Changing a minibinder for the protein GVQW3-like

The target was protein GVQW3-like from Diabrotica virgifera virgifera.

Target sequence: MEKIKYRAVIEFLFFGGLKVKEIYERMLKVYKDSSPSISTVQRWVAEFKRGRTSLADDPRQDRPKTVTAPEIVAKIQDMVLQHRRVTERDLVEALGISLGSITNILTEVLGFRKLCSQWVRIL

Starting minibinder: QSSPNVLVVFYPSEDGEGVFVTEVVIRSLEELLEFLAEQYEAGVMTPEEAREAIEQYEELVAQ

A model of the two together, with the target as the first chain:
């Protein structure tokens, strides 16, 4: 449960247009016995609805994006420019910061843009 | 004949001189949801993009 970000999954599904029942059914299909109950989904959706109407606190932005030490940013830029196939996981292992922080630095600080994803099979 | 799927995400540099390439190995819808959740929490993915990625993955696996 803790290594699966159920709250974030329910949040993006809800704001992506799914209703509580649809969210629950989709999650049950994926997580099976580990899936949150429909009551849990209902509770989190109610929290998101309350947070959406509130200007005071946005739970998904509790942390300001201030964990951006210049030396970490420079290290990321150096690794990306020297290695064409550096993965975000490689950067996590090298720097010891979260994947989300790495993605944020790439897009918000270094100005990289997320390109259209293309699904391929690994042969 | 089921094999792992890969979401390839390309990031061009702002000055246009380079492209950062990241390869994410997704072997299940559960792994996809974890990846999308991290991107969503980082503020770099919209709910619509997450939904489209899920739909594309489900279509690929169903073939």
């Amino acid at each position: 449960m803790e290594k699966i970000k159920y709250r974030a999954v329910i949040e993006f599904l809800f704001f992506g247009g799914l209703k509580v029942k649809e969210i629950y059914e989709r999650m049950l299909k994926v997580y099976k016995d580990s899936s949150p109950s429909i009551s849990t989904v209902q509770r989190w959706v109610a929290e998101f609805k309350r947070g959406r109407t509130s200007l005071a606190d946005d739970p998904r932005q509790d942390r300001p994006k201030t964990v951006t030490a210049p030396e970490i940013v420079a290290k990321i830029q150096d690794m990306v420019l020297q290695h064409r196939r550096v993965t975000e996981r490689d950067l996590v292992e090298a720097l010891g910061i979260s994947l989300g922080s790495i993605t944020n630095i790439l897009t918000e600080v270094l100005g990289f843009r997320k390109l259209c994803s293309q699904w391929v099979r690994i042969l | 004949q089921s094999s792992p799927n890969v979401l390839v995400v390309f990031y061009p540099s702002e000055d246009g001189e380079g492209v950062f390439v990241t390869e994410v190995v997704i072997r299940s819808l559960e792994e996809l949801l974890e990846f999308l959740a991290e991107q969503y929490e980082a503020g770099v993915m919209t709910p619509e993009e997450a939904r489209e990625a899920i739909e594309q993955y489900e279509e690929l696996v169903a073939q």

Nothing here was measured in an experiment; the structures and the effects on binding were all predicted by computation.

The first trial, p.Pro12Asp + p.Leu29Met + p.Tyr40Lys, reduced predicted binding. In the starting binder, Pro12 made a backbone hydrogen bond with target Arg113, Leu29 rested on target Val30, and Tyr40 lay against target Phe12 while hydrogen bonding to Glu11 beside it. The variant could not be placed reliably on the target, and no single change could be blamed. The starting design remained the running best.

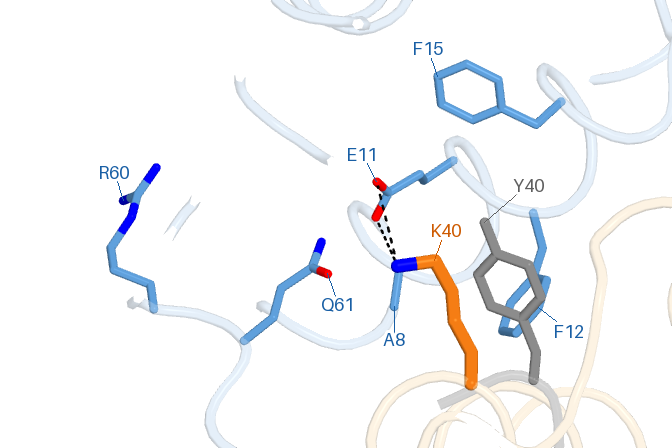
The binder's p.Tyr40Lys change near target Ala8, Glu11, Phe12 and Phe15, with the old side chain gray, the new one orange and target residues blue. These views use one predicted model apiece and draw its polar contacts as dashes; some don't hold up in repeat predictions, and the text doesn't count them.

The second trial, p.Ala37Met, gave a large predicted loss. Ala37, in the binder's first helix, had sat against target Lys5, and with methionine there the calculation found no dependable binding arrangement. Alanine lets helices approach closely, so the longer side chain probably did not fit.

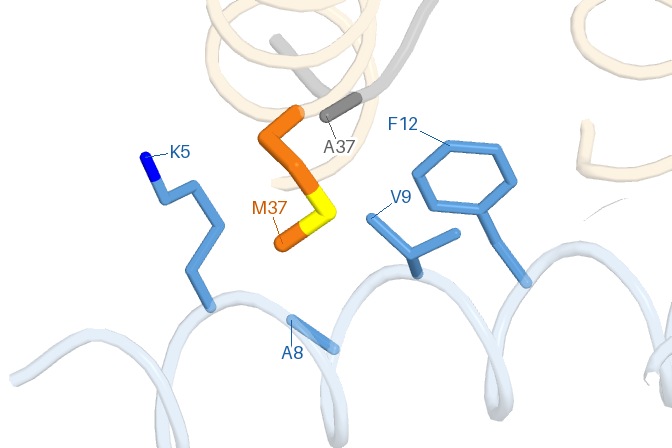
The p.Ala37Met change with target Lys5, Ala8, Val9 and Phe12.

Next, p.Glu34Phe + p.Leu36Tyr + p.Glu58Ser was strongly disfavored by the calculation. Binder Glu34 had only grazed target Ile4, but Leu36 had leaned on target Phe12 and Glu58 had formed a salt bridge with target Arg26. The new complex was too uncertain to read. Crowding by the rings and removal of the charge pair were both possible causes.

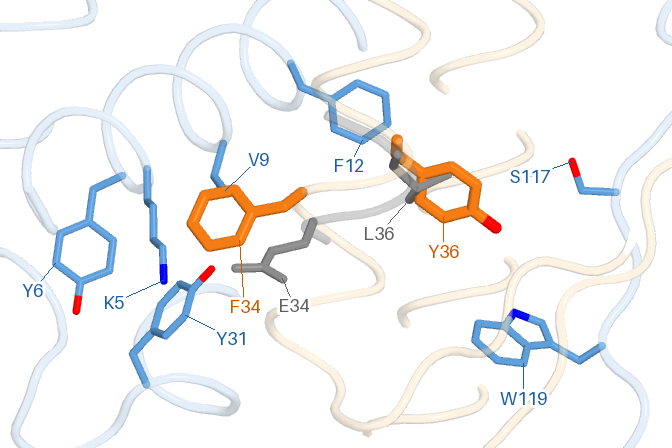
The p.Glu34Phe and p.Leu36Tyr changes with target Lys5, Val9, Phe12 and Tyr31.

With p.Val6Ala + p.Glu23Asp + p.Glu38Gln, predicted binding was essentially unchanged. In the binder's first strand, Ala6 kept the backbone bond to target Val120, though it no longer nestled against that side chain. The shorter Asp23 lost the salt bridge to target Arg85, and Gln38 let go of target Leu99. Elsewhere, binder Leu33 gained contact with target Phe12, which may have offset some of this. The changes were not kept.

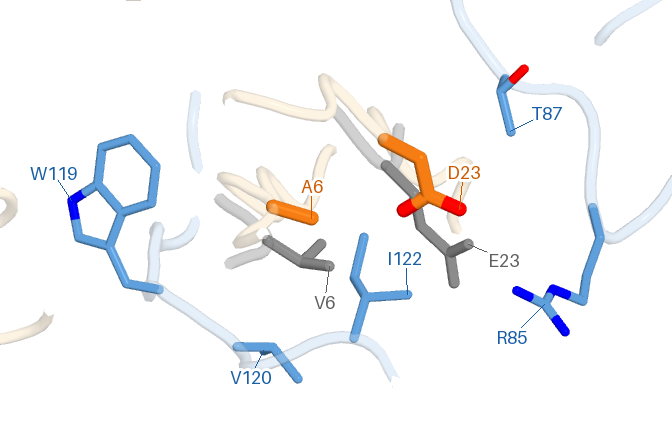
The p.Val6Ala and p.Glu23Asp changes with target Arg85, Thr87, Val120 and Ile122.

In the fifth trial, p.Tyr40Arg made the modelled interaction much weaker. A positive charge near target Glu11 might have seemed attractive, yet no trustworthy complex emerged, just as in the variant carrying Lys40. Tyrosine offered both a hydroxyl for that glutamate and a flat ring for target Phe12, and a flexible, charged side chain apparently could not do both jobs.

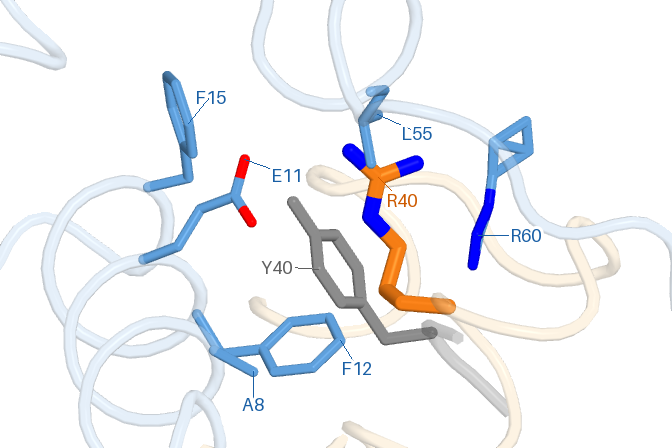
The p.Tyr40Arg change with target Ala8, Glu11, Phe12 and Phe15.

The combination p.Tyr11Ser + p.Leu36Gln + p.Ala42Pro brought a large predicted loss. Binder Tyr11 had spread across target Leu106, Phe112, Arg113 and Lys114, while Leu36 met target Phe12 and Ala42 met target Gly100. The variant's position on the target was unresolved. Each change had a plausible cost: serine removed a broad ring, glutamine made a greasy contact polar, and proline could distort the helix.

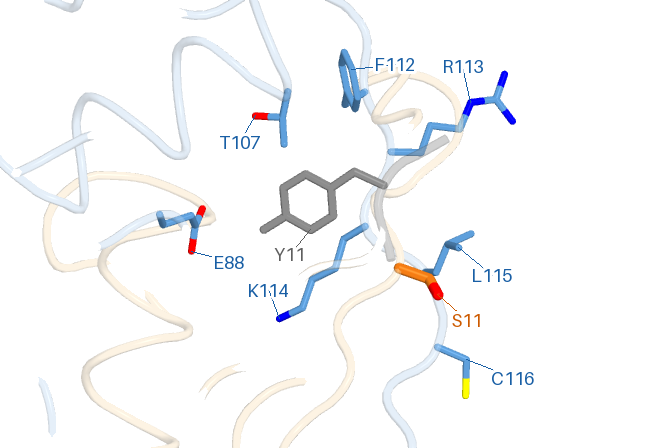
The p.Tyr11Ser change, with the variant laid onto the earlier design's pose, near target Phe112, Arg113 and Lys114.

The seventh trial, p.Arg51Val, improved predicted binding. Arg51, in the binder's second helix, had hydrogen bonded to the backbone of target Gly16. Valine gave up that bond and settled against target Leu13, Gly16 and Leu18, suggesting that this patch suited a compact hydrophobic group better than a long, charged one. Although binder Phe20 lost some contacts elsewhere, this variant became the running best.

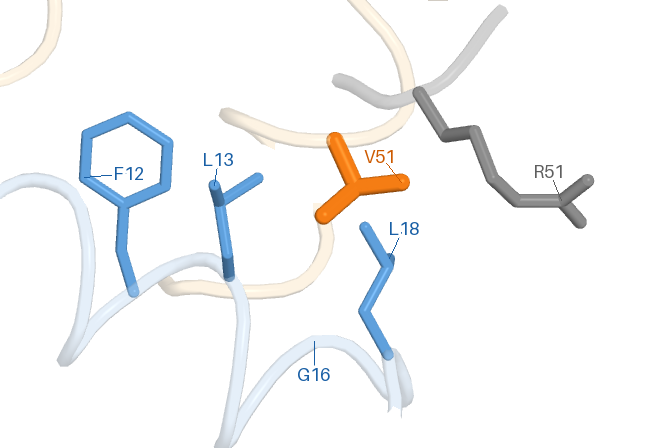
The p.Arg51Val change with target Phe12, Leu13, Gly16 and Leu18.

On that background, p.Glu58Lys weakened the modelled interaction. The binder's glutamate had paired with target Arg26, whereas lysine put a positive charge next to a positive charge. Lost attraction and added repulsion were the likely explanation, and contacts gained along the binder's first strand did not compensate. Glu58 stayed.

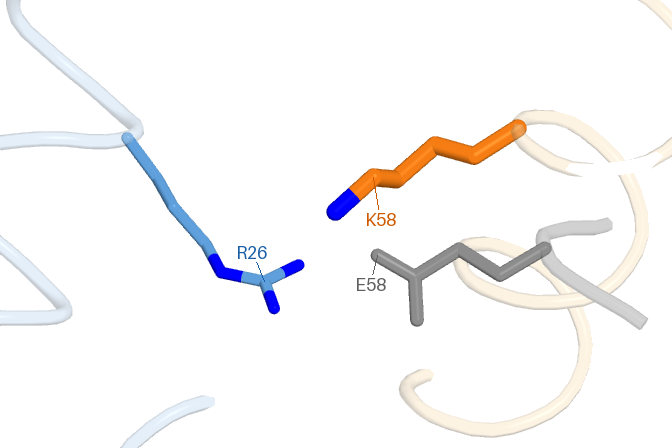
The p.Glu58Lys change with target Arg26.

The ninth trial, p.Leu32Tyr, left predicted binding about where it was. Leu32, in the binder's first helix, had lain against target Trp119, but tyrosine found no consistent partner. The binder shifted, and its Leu60 lost a backbone hydrogen bond to target Arg121. The larger ring brought no evident advantage, and leucine was retained.

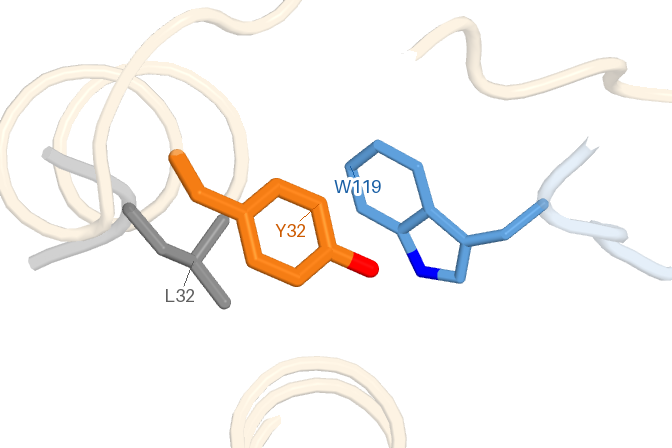
The p.Leu32Tyr change with target Trp119.

Then p.Pro12Val produced a predicted gain. In the running best, binder Pro12 no longer held a stable contact with the target. Val12 lay against target Arg113 and bonded to its backbone, while binder Phe10 gained a backbone bond with target Leu115. Valine favors extended strands and has the backbone NH that proline lacks, so it probably helped the strand pair with the target. It was carried forward.

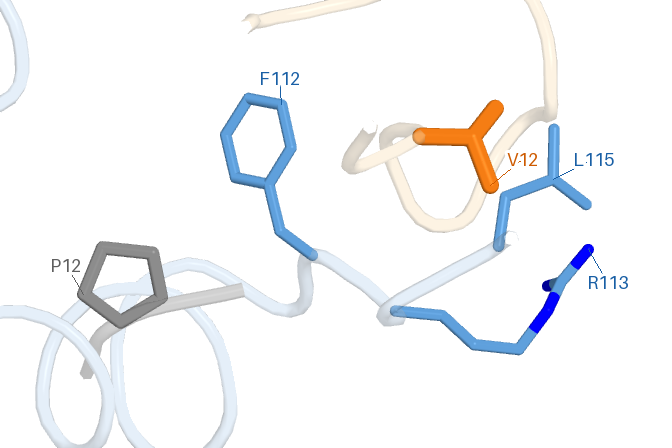
The p.Pro12Val change, with the old binder laid onto the new pose, near target Phe112, Arg113 and Leu115.

The calculation disfavored the eleventh trial, p.Val12Asp + p.Phe20Leu + p.Ala50Met. Binder Asp12 kept the backbone bond to target Arg113, and Met50 touched target Phe12 as alanine had. The clearest difference lay in the binder's second strand, where Phe20 had reached target Val80, His83, Arg84, Val86, Leu106 and Phe112, but leucine reached only Leu106 and Phe112. An underfilled pocket was a reasonable explanation, though that change was not tested alone. The running best stood.

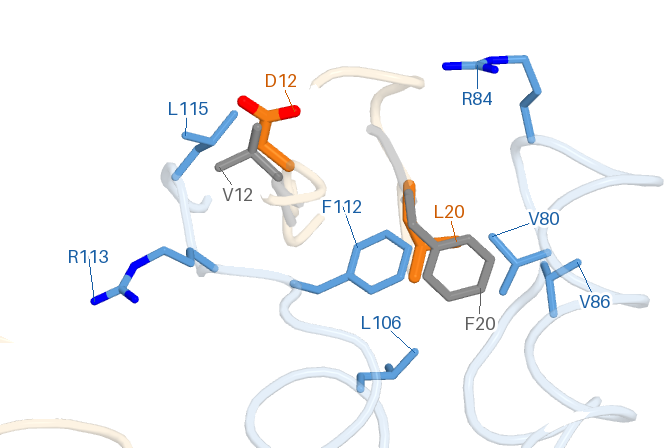
The p.Phe20Leu and p.Val12Asp changes with target Val80, Val86, Leu106, Phe112, Arg113 and Leu115.

With p.Ser3Pro + p.Asn5Tyr + p.Ala53Leu, the modelled interaction got stronger. Binder Tyr5 kept asparagine's contact with target Trp119 and extended to target Arg121, both good partners for an aromatic ring. Pro3, like serine, only brushed that arginine. Leu53 lost alanine's backbone hydrogen bond to target Trp119 and touched it lightly, while binder Gln56 gained a hydrogen bond to the same tryptophan. The credit could not be divided, and all three changes entered the running best.

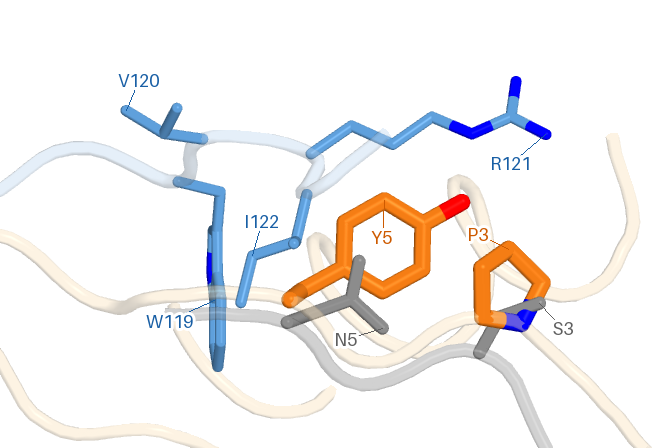
The p.Asn5Tyr and p.Ser3Pro changes with target Trp119, Val120, Arg121 and Ile122.

The thirteenth trial, p.Phe35Met, made no real difference to predicted binding. Phe35, in the binder's first helix, had rested on target Leu99. Methionine did not maintain that contact, and binder Val44 lost a backbone hydrogen bond to target Lys114. These contacts seemed to matter little here, and phenylalanine stayed.

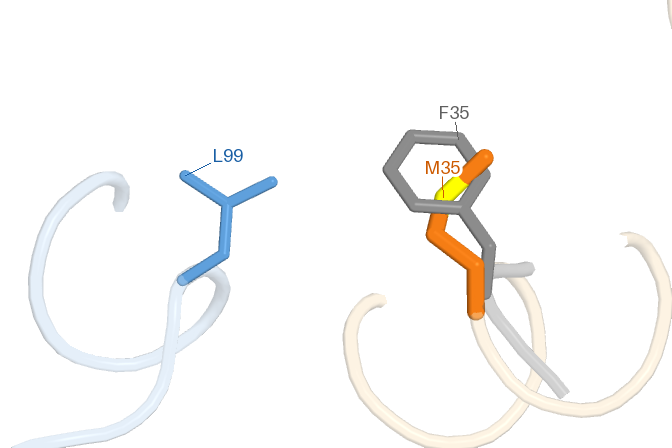
The p.Phe35Met change with target Leu99.

Predicted binding fell with p.Val51Ser. Where the binder's valine had covered target Leu13, Gly16 and Leu18, the small, polar serine merely skimmed the glycine. Taken with the arginine result, this suggested that valine helped by supplying nonpolar surface to the leucines, and that a shorter side chain was not enough. Val51 was kept.

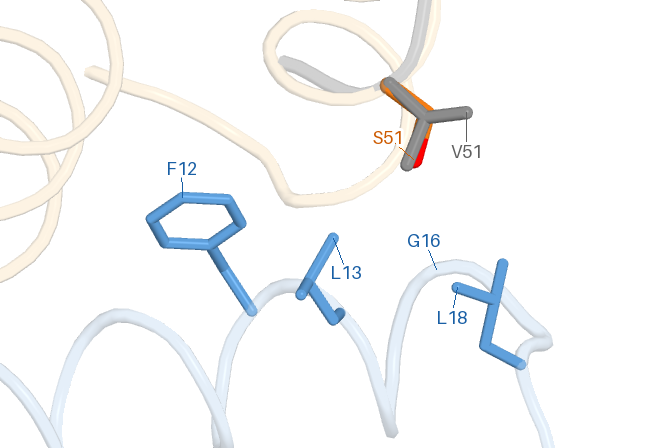
The p.Val51Ser change with target Phe12, Leu13, Gly16 and Leu18.

The fifteenth trial, p.Val6Leu + p.Phe10Asn + p.Glu41Leu, was favored by the calculation. Binder Leu6 kept its backbone bond and lay against both target Val120 and Ile122, where valine in the running best had rested only on the isoleucine. Leu41 added target Ile4 to the existing contact with Ala8, and nearby binder Glu34 gained a salt bridge with target Lys5. Asn10 kept the backbone bond to target Leu115 but gave up phenylalanine's contacts with target Cys116 and Gln118. The leucines' wider hydrophobic reach may have outweighed that loss, and the set became the running best.

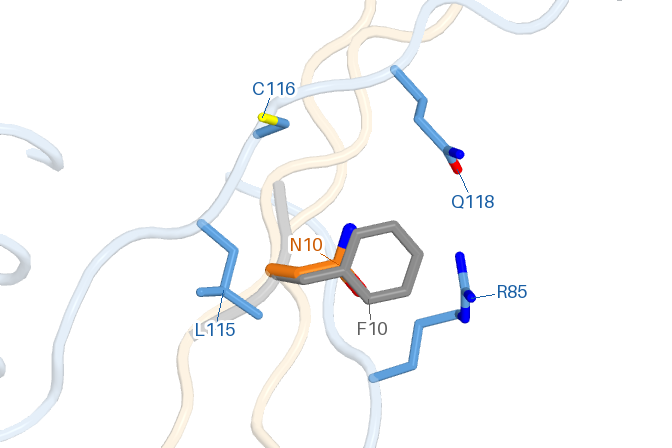
The p.Phe10Asn change with target Arg85, Leu115, Cys116 and Gln118.

Next, p.Gln39Ala caused a large predicted loss. Gln39, in the binder's first helix, had made only glancing contact with target Leu99, Gly100 and Thr103, and alanine held none of it. Elsewhere, binder Pro3, Val12 and Phe20 lost contacts, while Phe20 and Glu38 picked up others. The contacts did not explain the size of the loss. Glutamine was retained.

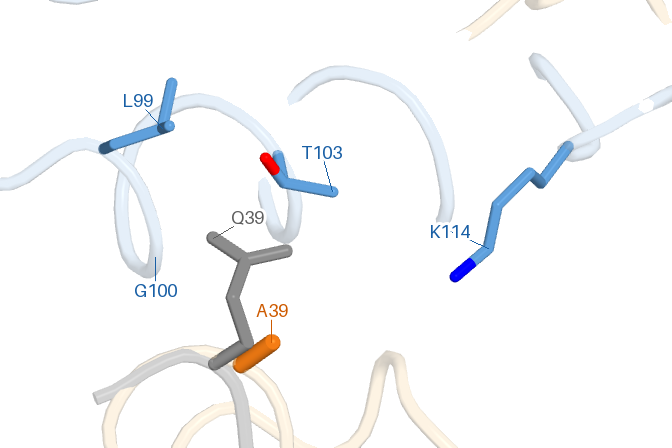
The p.Gln39Ala change with target Leu99, Gly100, Thr103 and Lys114.

With p.Leu53Met, the modelled interaction was about as strong as before. Binder Leu53 had by now settled against target Trp119, which methionine only grazed. Binder Glu49 lost its salt bridge with target Lys114, while Phe35 gained contact with target Leu99. One hydrophobic side chain apparently served about as well as the other, and leucine stayed.

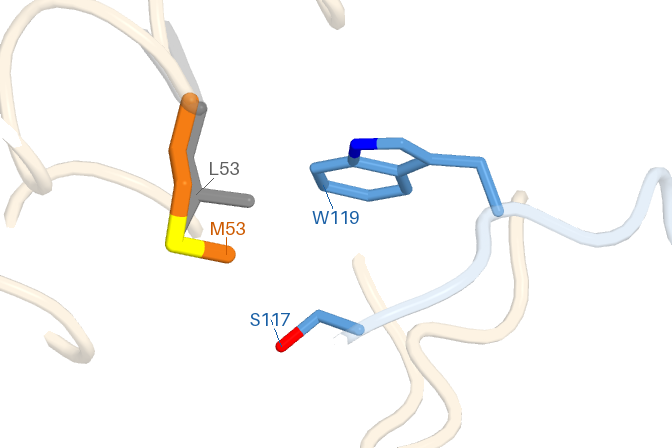
The p.Leu53Met change with target Ser117 and Trp119.

The best design overall came from the fifteenth trial and carried p.Ser3Pro + p.Asn5Tyr + p.Val6Leu + p.Phe10Asn + p.Pro12Val + p.Glu41Leu + p.Arg51Val + p.Ala53Leu. Its predicted binding was far better than that of the starting design, and its interface was modelled with confidence.

Final minibinder: QSPPYLLVVNYVSEDGEGVFVTEVVIRSLEELLEFLAEQYLAGVMTPEEAVELIEQYEELVAQ

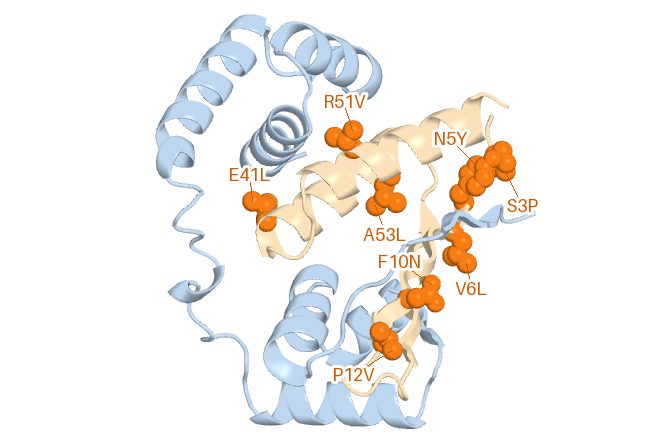
The whole final complex, with the target pale blue, the binder pale orange and the side chains that differ from the start shown as orange spheres.

For this target, the predictions favored a binder that paired backbone to backbone with the stretch from target Arg113 to Ile122, with valine preferred to proline at binder position 12. The binder's second strand bonded along target Arg84, Val86 and Glu88, and target Trp119 was surrounded by binder Tyr5, Leu7, Ile26, Leu32 and the second helix. Aromatic rings at binder positions 11 and 20 made broad contacts, although the evidence for them came from combined changes, as it did for Tyr5, Leu6, Leu36 and Leu41.

The clearest predicted preferences were in the binder's helices: a small side chain at 37 against target Lys5, tyrosine at 40 for target Glu11 and Phe12, a compact hydrophobic residue at 51 for target Leu13 and Leu18, and a negative charge at 58 for target Arg26. Glutamine at 39 was also favored, for reasons that remained unclear, while binder positions 32, 35 and 53 tolerated the substitutions tried. The calculations argued against bulk at binder position 37, trimming 39 to alanine, a polar or charged residue at 51, and a positive charge at 40 or 58.